# Shaping a nanobody against a DUF448 protein

The target is a DUF448 domain-containing protein from Brevibacterium paucivorans, or possibly one domain of it.

Target sequence: MCVGCRKVEPTSKLSRFVSVQGSLTADTQRTLPGRGMWIHPTQACWKTARKKNAFARALRVRNLEVPDLPITESS

The binder is a nanobody (VHH) of 116 residues, numbered sequentially along the chain.

Starting design: QVQLVESGGGLVQPGGRLRLSCAASGFSLSNAYVQWYRQSPGTERELVAAIWVAIGLADYGDSVKGRFTISRDNAKTTVYLEMNSLKPEDTATYYCSARDMGRHYWGRGTQVTVSS

The site spans a strand-and-loop stretch of the target from S15 to L32, a patch from P41 to W46, and a segment from E65 to T72. At the start, binder CDR1 meets target A26, T28 and P67 to L69. CDR2 covers a largely hydrophobic surface including target F17, L24 and W46, while CDR3 reaches target L32 and E65.

All structures and outcomes here come from computation, and none is measured in an assay. Each mutant is built on the current lead, the best design so far, and compared with it.

## 1. S30R and R99V

Binder S30 in CDR1 has no stable partner, while R99 in CDR3 forms a salt bridge with target E65. Following S30R and R99V, predicted affinity increases, and the mutant becomes the current lead.

R30 grazes target Q29, and V99 lightly touches target S23 and E65. The salt bridge disappears, as do binder N31's hydrogen bond to target T28 and binder W52's contact with target L69. The contacts do not explain the gain, and neither change can be credited alone.

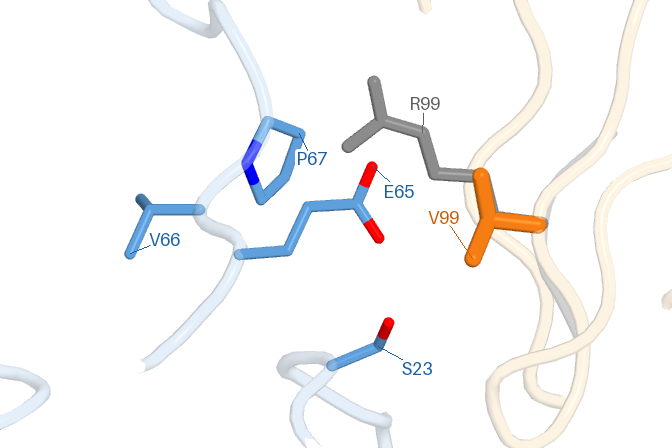
R99V near target S23, E65, V66 and P67, with the old side chain gray, the new one orange and target residues blue. Throughout, dashed lines are the polar contacts of just the one model drawn; the text counts only contacts that most of the models share.

## 2. W52Q and G102V

Binder W52 in CDR2 lies against target F17, L24, T25, A26, W46 and P67. G102 in CDR3 brushes target V20, Q21, S23 and T25. Assuming the binder acquires W52Q and G102V, the complex is predicted to be far less stable.

No reliable binding arrangement emerges. Glutamine probably cannot replace a broad aromatic ring on this hydrophobic surface, but valine may also crowd its neighbours.

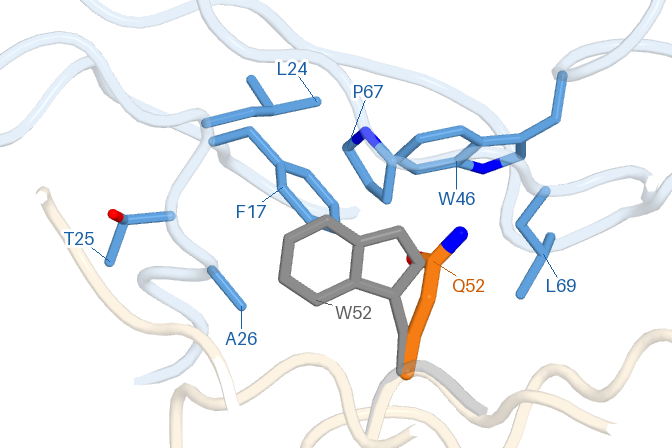
W52Q laid onto the earlier design's pose, among target F17, L24, T25, A26, W46, P67 and L69.

## 3. G102S

Binder G102, close to target V20, Q21 and S23, now changes alone to a small polar residue. In short, the prediction for G102S is worse binding.

S102 hydrogen-bonds to target Q21, and binder A54 meets target T28. However, binder L47 loses target D68 and binder W52 loses target T25. Even a small side chain may shift the fit enough to outweigh a new hydrogen bond.

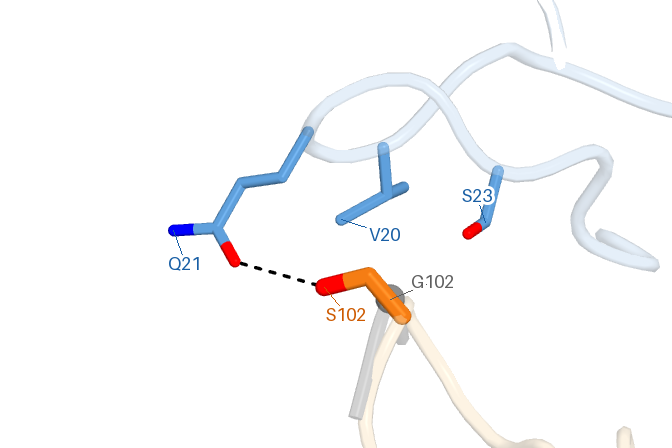
G102S beside target V20, Q21 and S23.

## 4. L57I

Binder L57 in CDR2 nestles against target T42, Q43, W46 and L69. The L57I mutant is expected to lose affinity for the target.

I57 reaches target P41 but gives up L69. Binder N31 gains hydrogen bonding to target T28, while framework residue L47 loses target D68 and I71. Isoleucine is as large as leucine but branches nearer the backbone, so shape is the likely difficulty.

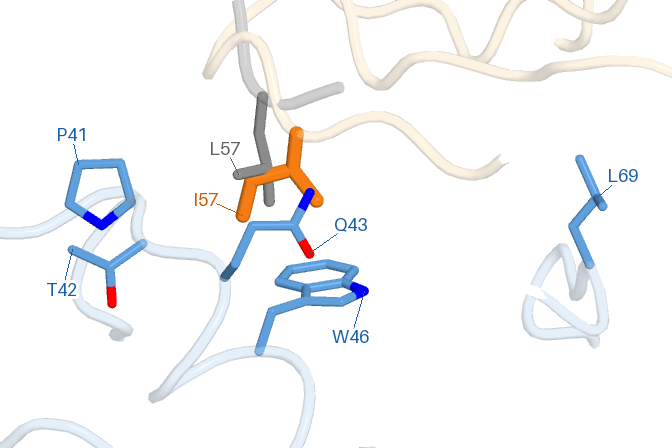
L57I among target P41, T42, Q43, W46 and L69.

## 5. G102I

Binder G102, with its light contacts around target V20 to T25, takes a bulky hydrophobic side chain. Predicted affinity after G102I stands far below that of the current lead.

The complex cannot be modelled with confidence. Serine is costly here and isoleucine much more so, suggesting that space is tight or that the loop needs a backbone shape that glycine adopts most easily.

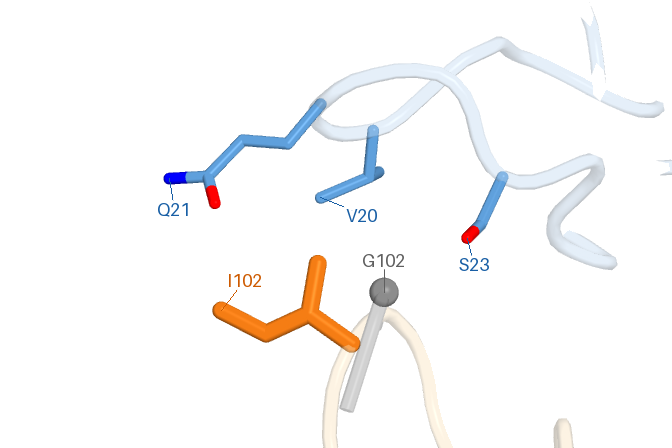
G102I beside target V20, Q21 and S23.

## 6. D100S

Binder D100 in CDR3 makes no lasting contact with the target. Carrying D100S, the binder is predicted to bind more readily, and this mutant becomes the current lead.

S100 has no steady partner either. The difference appears in CDR1, where binder N31 trades simple packing against target A26 for hydrogen bonds to its backbone. The effect seems indirect: removing a negative charge may let the loops settle differently.

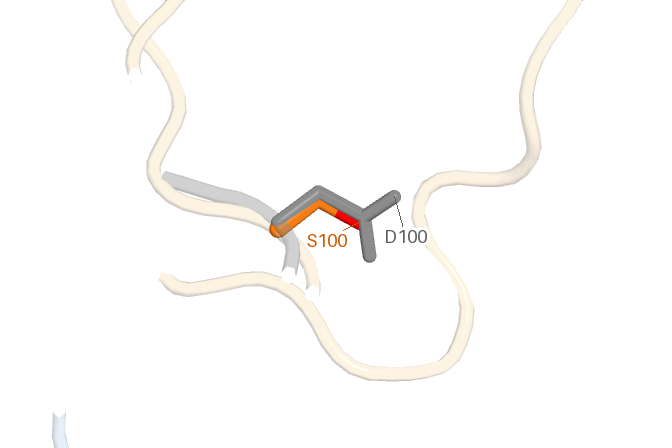
D100S, with no target residue close enough to be drawn.

## 7. I55V and H104F

Binder I55 in CDR2 rests against target F17 and P41, and H104 in CDR3 hydrogen-bonds to target E65. With I55V and H104F, predicted affinity decreases sharply.

The mutant finds no dependable pose. Valine offers less hydrophobic surface, and the phenylalanine ring cannot donate a hydrogen bond to glutamate. Either loss could be responsible.

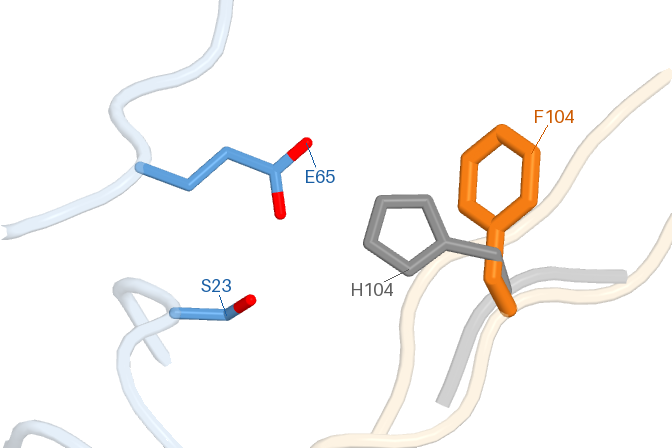
H104F laid onto the earlier design's pose, near target S23 and E65.

## 8. A50S and G102N

Binder A50 in CDR2 just reaches target L69 and I71, while G102 skims the target around V20 and Q21. If the binder takes on A50S and G102N, the modelled complex is much less stable.

Its geometry is too uncertain to assign contacts. The result fits the other replacements of G102, although a hydroxyl beside hydrophobic target residues could add its own penalty.

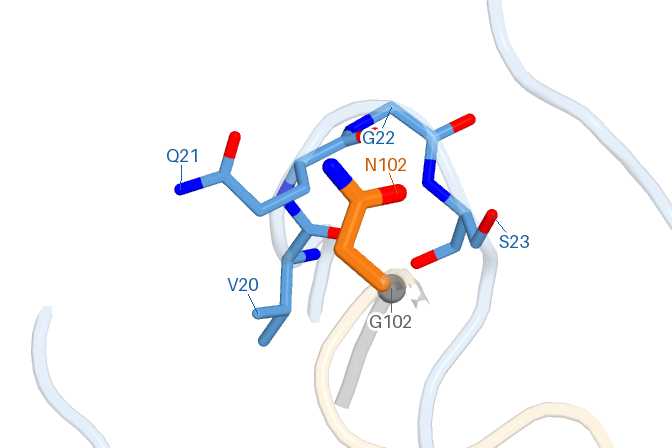
G102N laid onto the earlier design's pose, near target V20, Q21, G22 and S23.

## 9. D59I

Binder D59 in CDR2 lies against target Q43, P70 and I71, hydrogen-bonding to Q43 and to the I71 backbone. The forecast for D59I is weaker binding.

I59 still touches target Q43 and P70 but cannot make those hydrogen bonds. Binder Y37 gains one to target D68, while binder N31 loses its bonds to target A26. Aspartate probably helps hold the binder in register, which hydrophobic contact alone does not achieve.

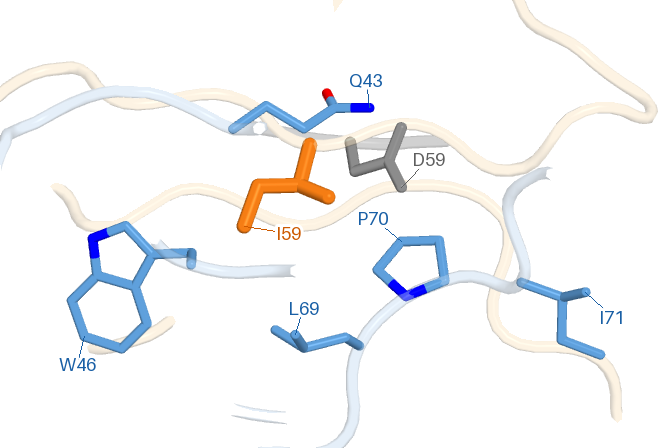
D59I among target Q43, W46, L69, P70 and I71.

## 10. R30P and N31Q

In the current lead, binder R30 hydrogen-bonds to target Q29, and N31 to the backbone of target A26. The R30P and N31Q mutant is predicted to lose affinity.

P30 has no stable contact, and Q31 only grazes target T25, A26, T28 and L32. Proline restricts the backbone and glutamine moves the amide farther out, so either might spoil the alignment of CDR1.

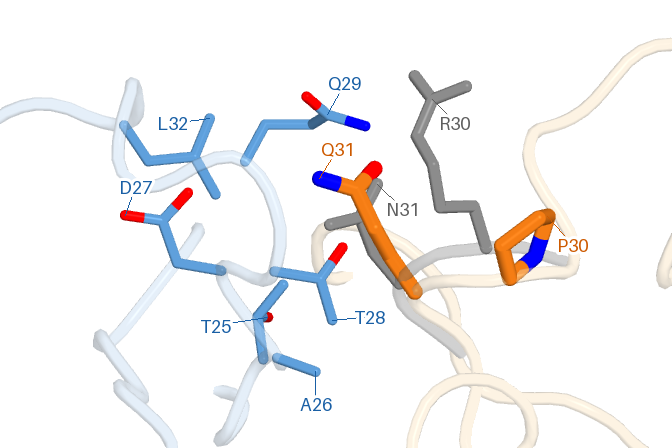
R30P and N31Q near target T25, A26, D27, T28, Q29 and L32.

## 11. Y33F and H104R

Binder Y33 in CDR1 sits against target P67 and L69 and hydrogen-bonds to the D68 backbone. Binder H104 hydrogen-bonds to target E65. After Y33F and H104R, computed affinity stands above that of the current lead, which this mutant replaces.

F33 keeps the ring contacts without the hydrogen bond. R104 forms a salt bridge with target E65, and binder L57 gains target P41. The charge pairing is a plausible source of the gain, though the changes are not tested separately.

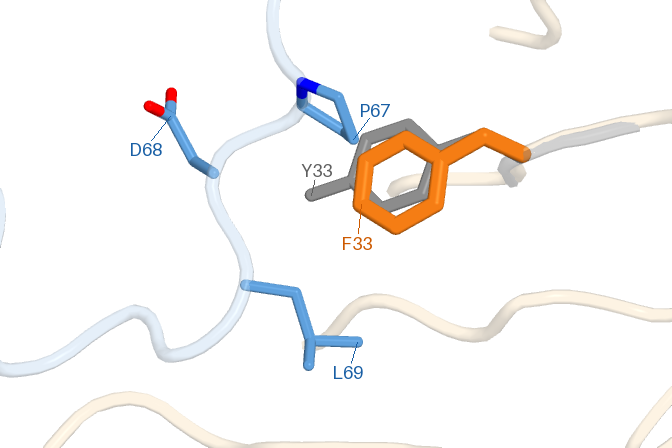
Y33F beside target P67, D68 and L69.

## 12. D59L

Binder D59 touches target Q43, P70 and I71 and hydrogen-bonds to the I71 backbone. With D59L, the binder is expected to bind less readily.

L59 keeps only target Q43 and P70. Binder Q35 and Y37 gain hydrogen bonds to target D68, but binder N31 again loses target A26. Leucine and isoleucine behave alike, pointing to the missing carboxylate as the likely cause.

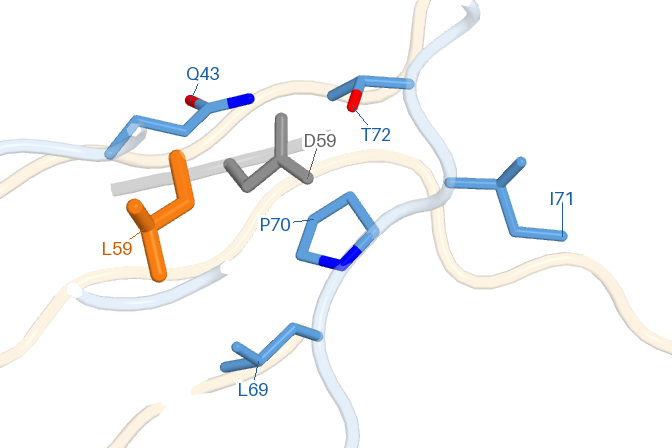
D59L among target Q43, L69, P70, I71 and T72.

## 13. M101G

Binder M101 in CDR3 leans against target V20 and L32. Following M101G, predicted affinity falls steeply.

G101 makes only glancing contact with target V20, Q21 and T25, and the backbone-to-backbone bond between binder N31 and target A26 is lost. Methionine probably anchors CDR3 on this hydrophobic patch, whereas glycine leaves it uncovered and may loosen the loop.

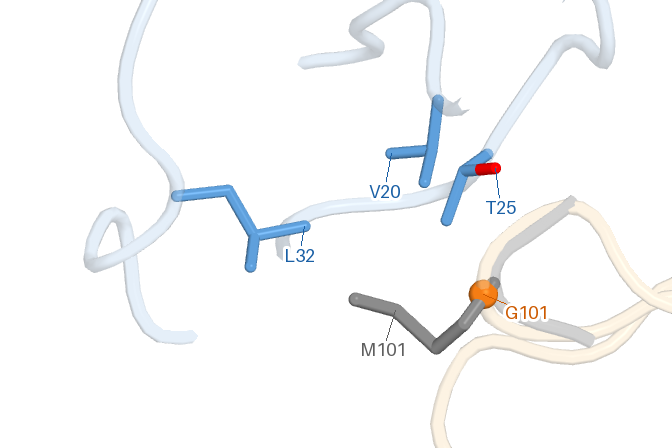
M101G near target V20, T25 and L32.

## 14. R30S and V99R

Binder R30 now only brushes target Q29, and V99 brushes target S23. Assuming R30S and V99R restore the starting residues, the complex is predicted to be less stable.

S30 has no lasting partner, while R99 touches target S23 and regains its salt bridge with E65. This agrees with mutant 1: the R30 and V99 pair is favored, for reasons the contacts leave unclear.

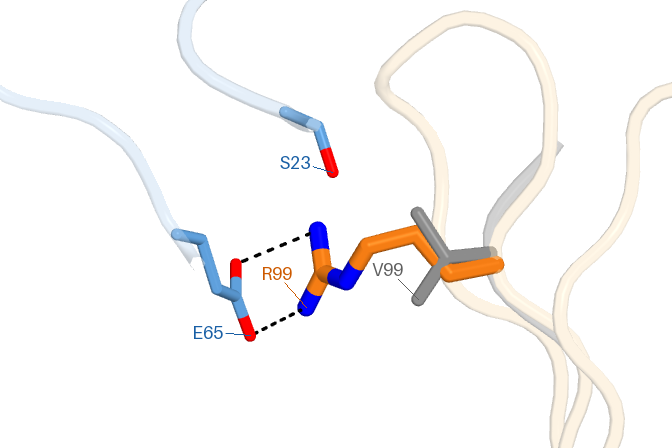
V99R near target S23 and E65.

## 15. V99R and M101Y

Binder V99 lightly touches target S23, and M101 covers target V20 and L32. In brief, V99R with M101Y is predicted to bind worse.

R99 again pairs with target E65, and Y101 contacts target V20, T25 and L32. Yet binder N31 loses its hydrogen bonds to target A26. The rigid ring may displace CDR1, or arginine may simply suit position 99 poorly, as mutants 1 and 14 also hint.

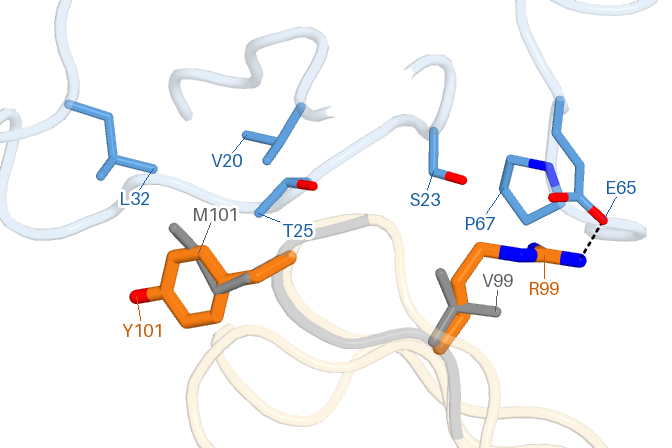
M101Y and V99R near target V20, S23, T25, L32, E65 and P67.

## 16. Q35R and L57T

Binder Q35 in CDR1 grazes target D68, while L57 contacts target P41, T42, Q43, W46 and L69. The Q35R and L57T mutant is predicted to lose a great deal of affinity.

No trustworthy pose results. Threonine branches early, like isoleucine, and is also smaller and polar, so it probably fills the space poorly. Arginine's bulk at position 35 could contribute too.

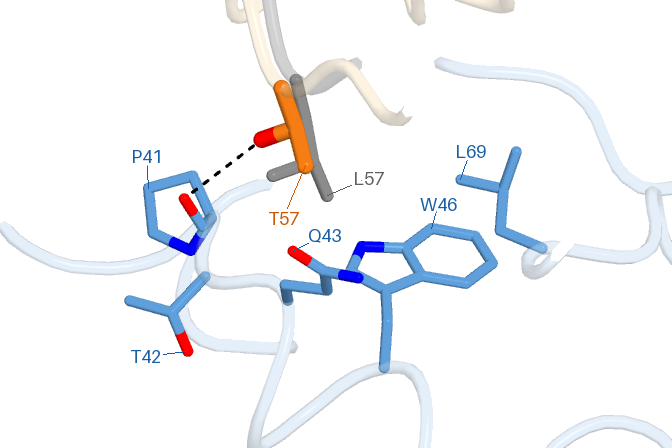
L57T among target P41, T42, Q43, W46 and L69.

## 17. F33L and R104P

Binder F33 lies against target P67 and L69, and R104 pairs with target E65. Expected affinity after F33L and R104P stands far below that of the current lead.

L33 retains only target P67, P104 has no steady contact, and binder M101 loses target V20. Lost ring surface, lost charge pairing and a distorted CDR3 are all plausible causes.

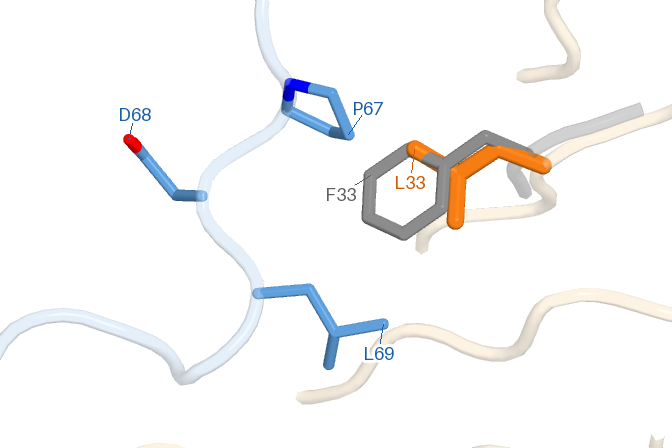
F33L beside target P67, D68 and L69.

## What this target wants

The best design is mutant 11, which carries S30R, Y33F, R99V, D100S and H104R. It is predicted to bind far better than the starting design, with moderate confidence in the modelled interface.

Final sequence: QVQLVESGGGLVQPGGRLRLSCAASGFSLRNAFVQWYRQSPGTERELVAAIWVAIGLADYGDSVKGRFTISRDNAKTTVYLEMNSLKPEDTATYYCSAVSMGRRYWGRGTQVTVSS

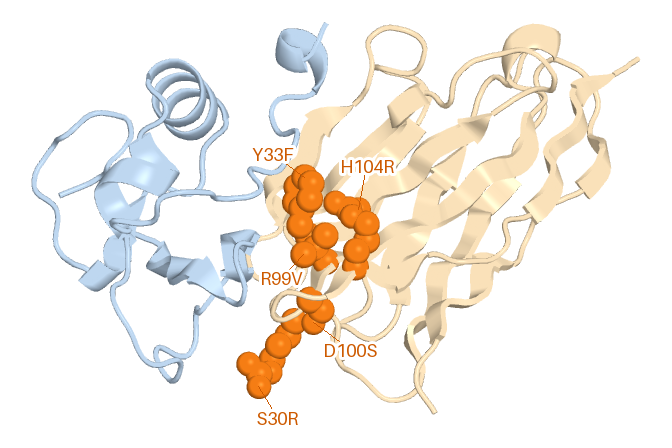
The whole final complex, with the target pale blue, the binder pale orange and side chains that differ from the start as orange spheres.

The predictions favor a hydrophobic core of well-matched shapes. Binder W52 spans target F17, L24 and W46, with I55 against target F17 and P41 and an aromatic ring at 33 over target P67 and L69. Single changes most directly support leucine at binder 57, beside target W46 and L69, and a hydrophobic side chain such as methionine at 101, against target V20 and L32.

Around this core, they favor specific polar partners: binder N31 for the target A26 backbone, D59 for the target I71 backbone, and R104 for target E65. Serine is preferred to aspartate at binder 100, and R30 with V99 to the starting pair. Positions 30, 31, 33, 52, 55, 99 and 104 change only alongside others, so their individual roles remain inferences.

The predictions argue against replacing binder G102, putting early-branching side chains at 57, making 59 hydrophobic or stripping the side chain from 101. They also warn against accepting a new hydrogen bond or salt bridge at the expense of the overall fit.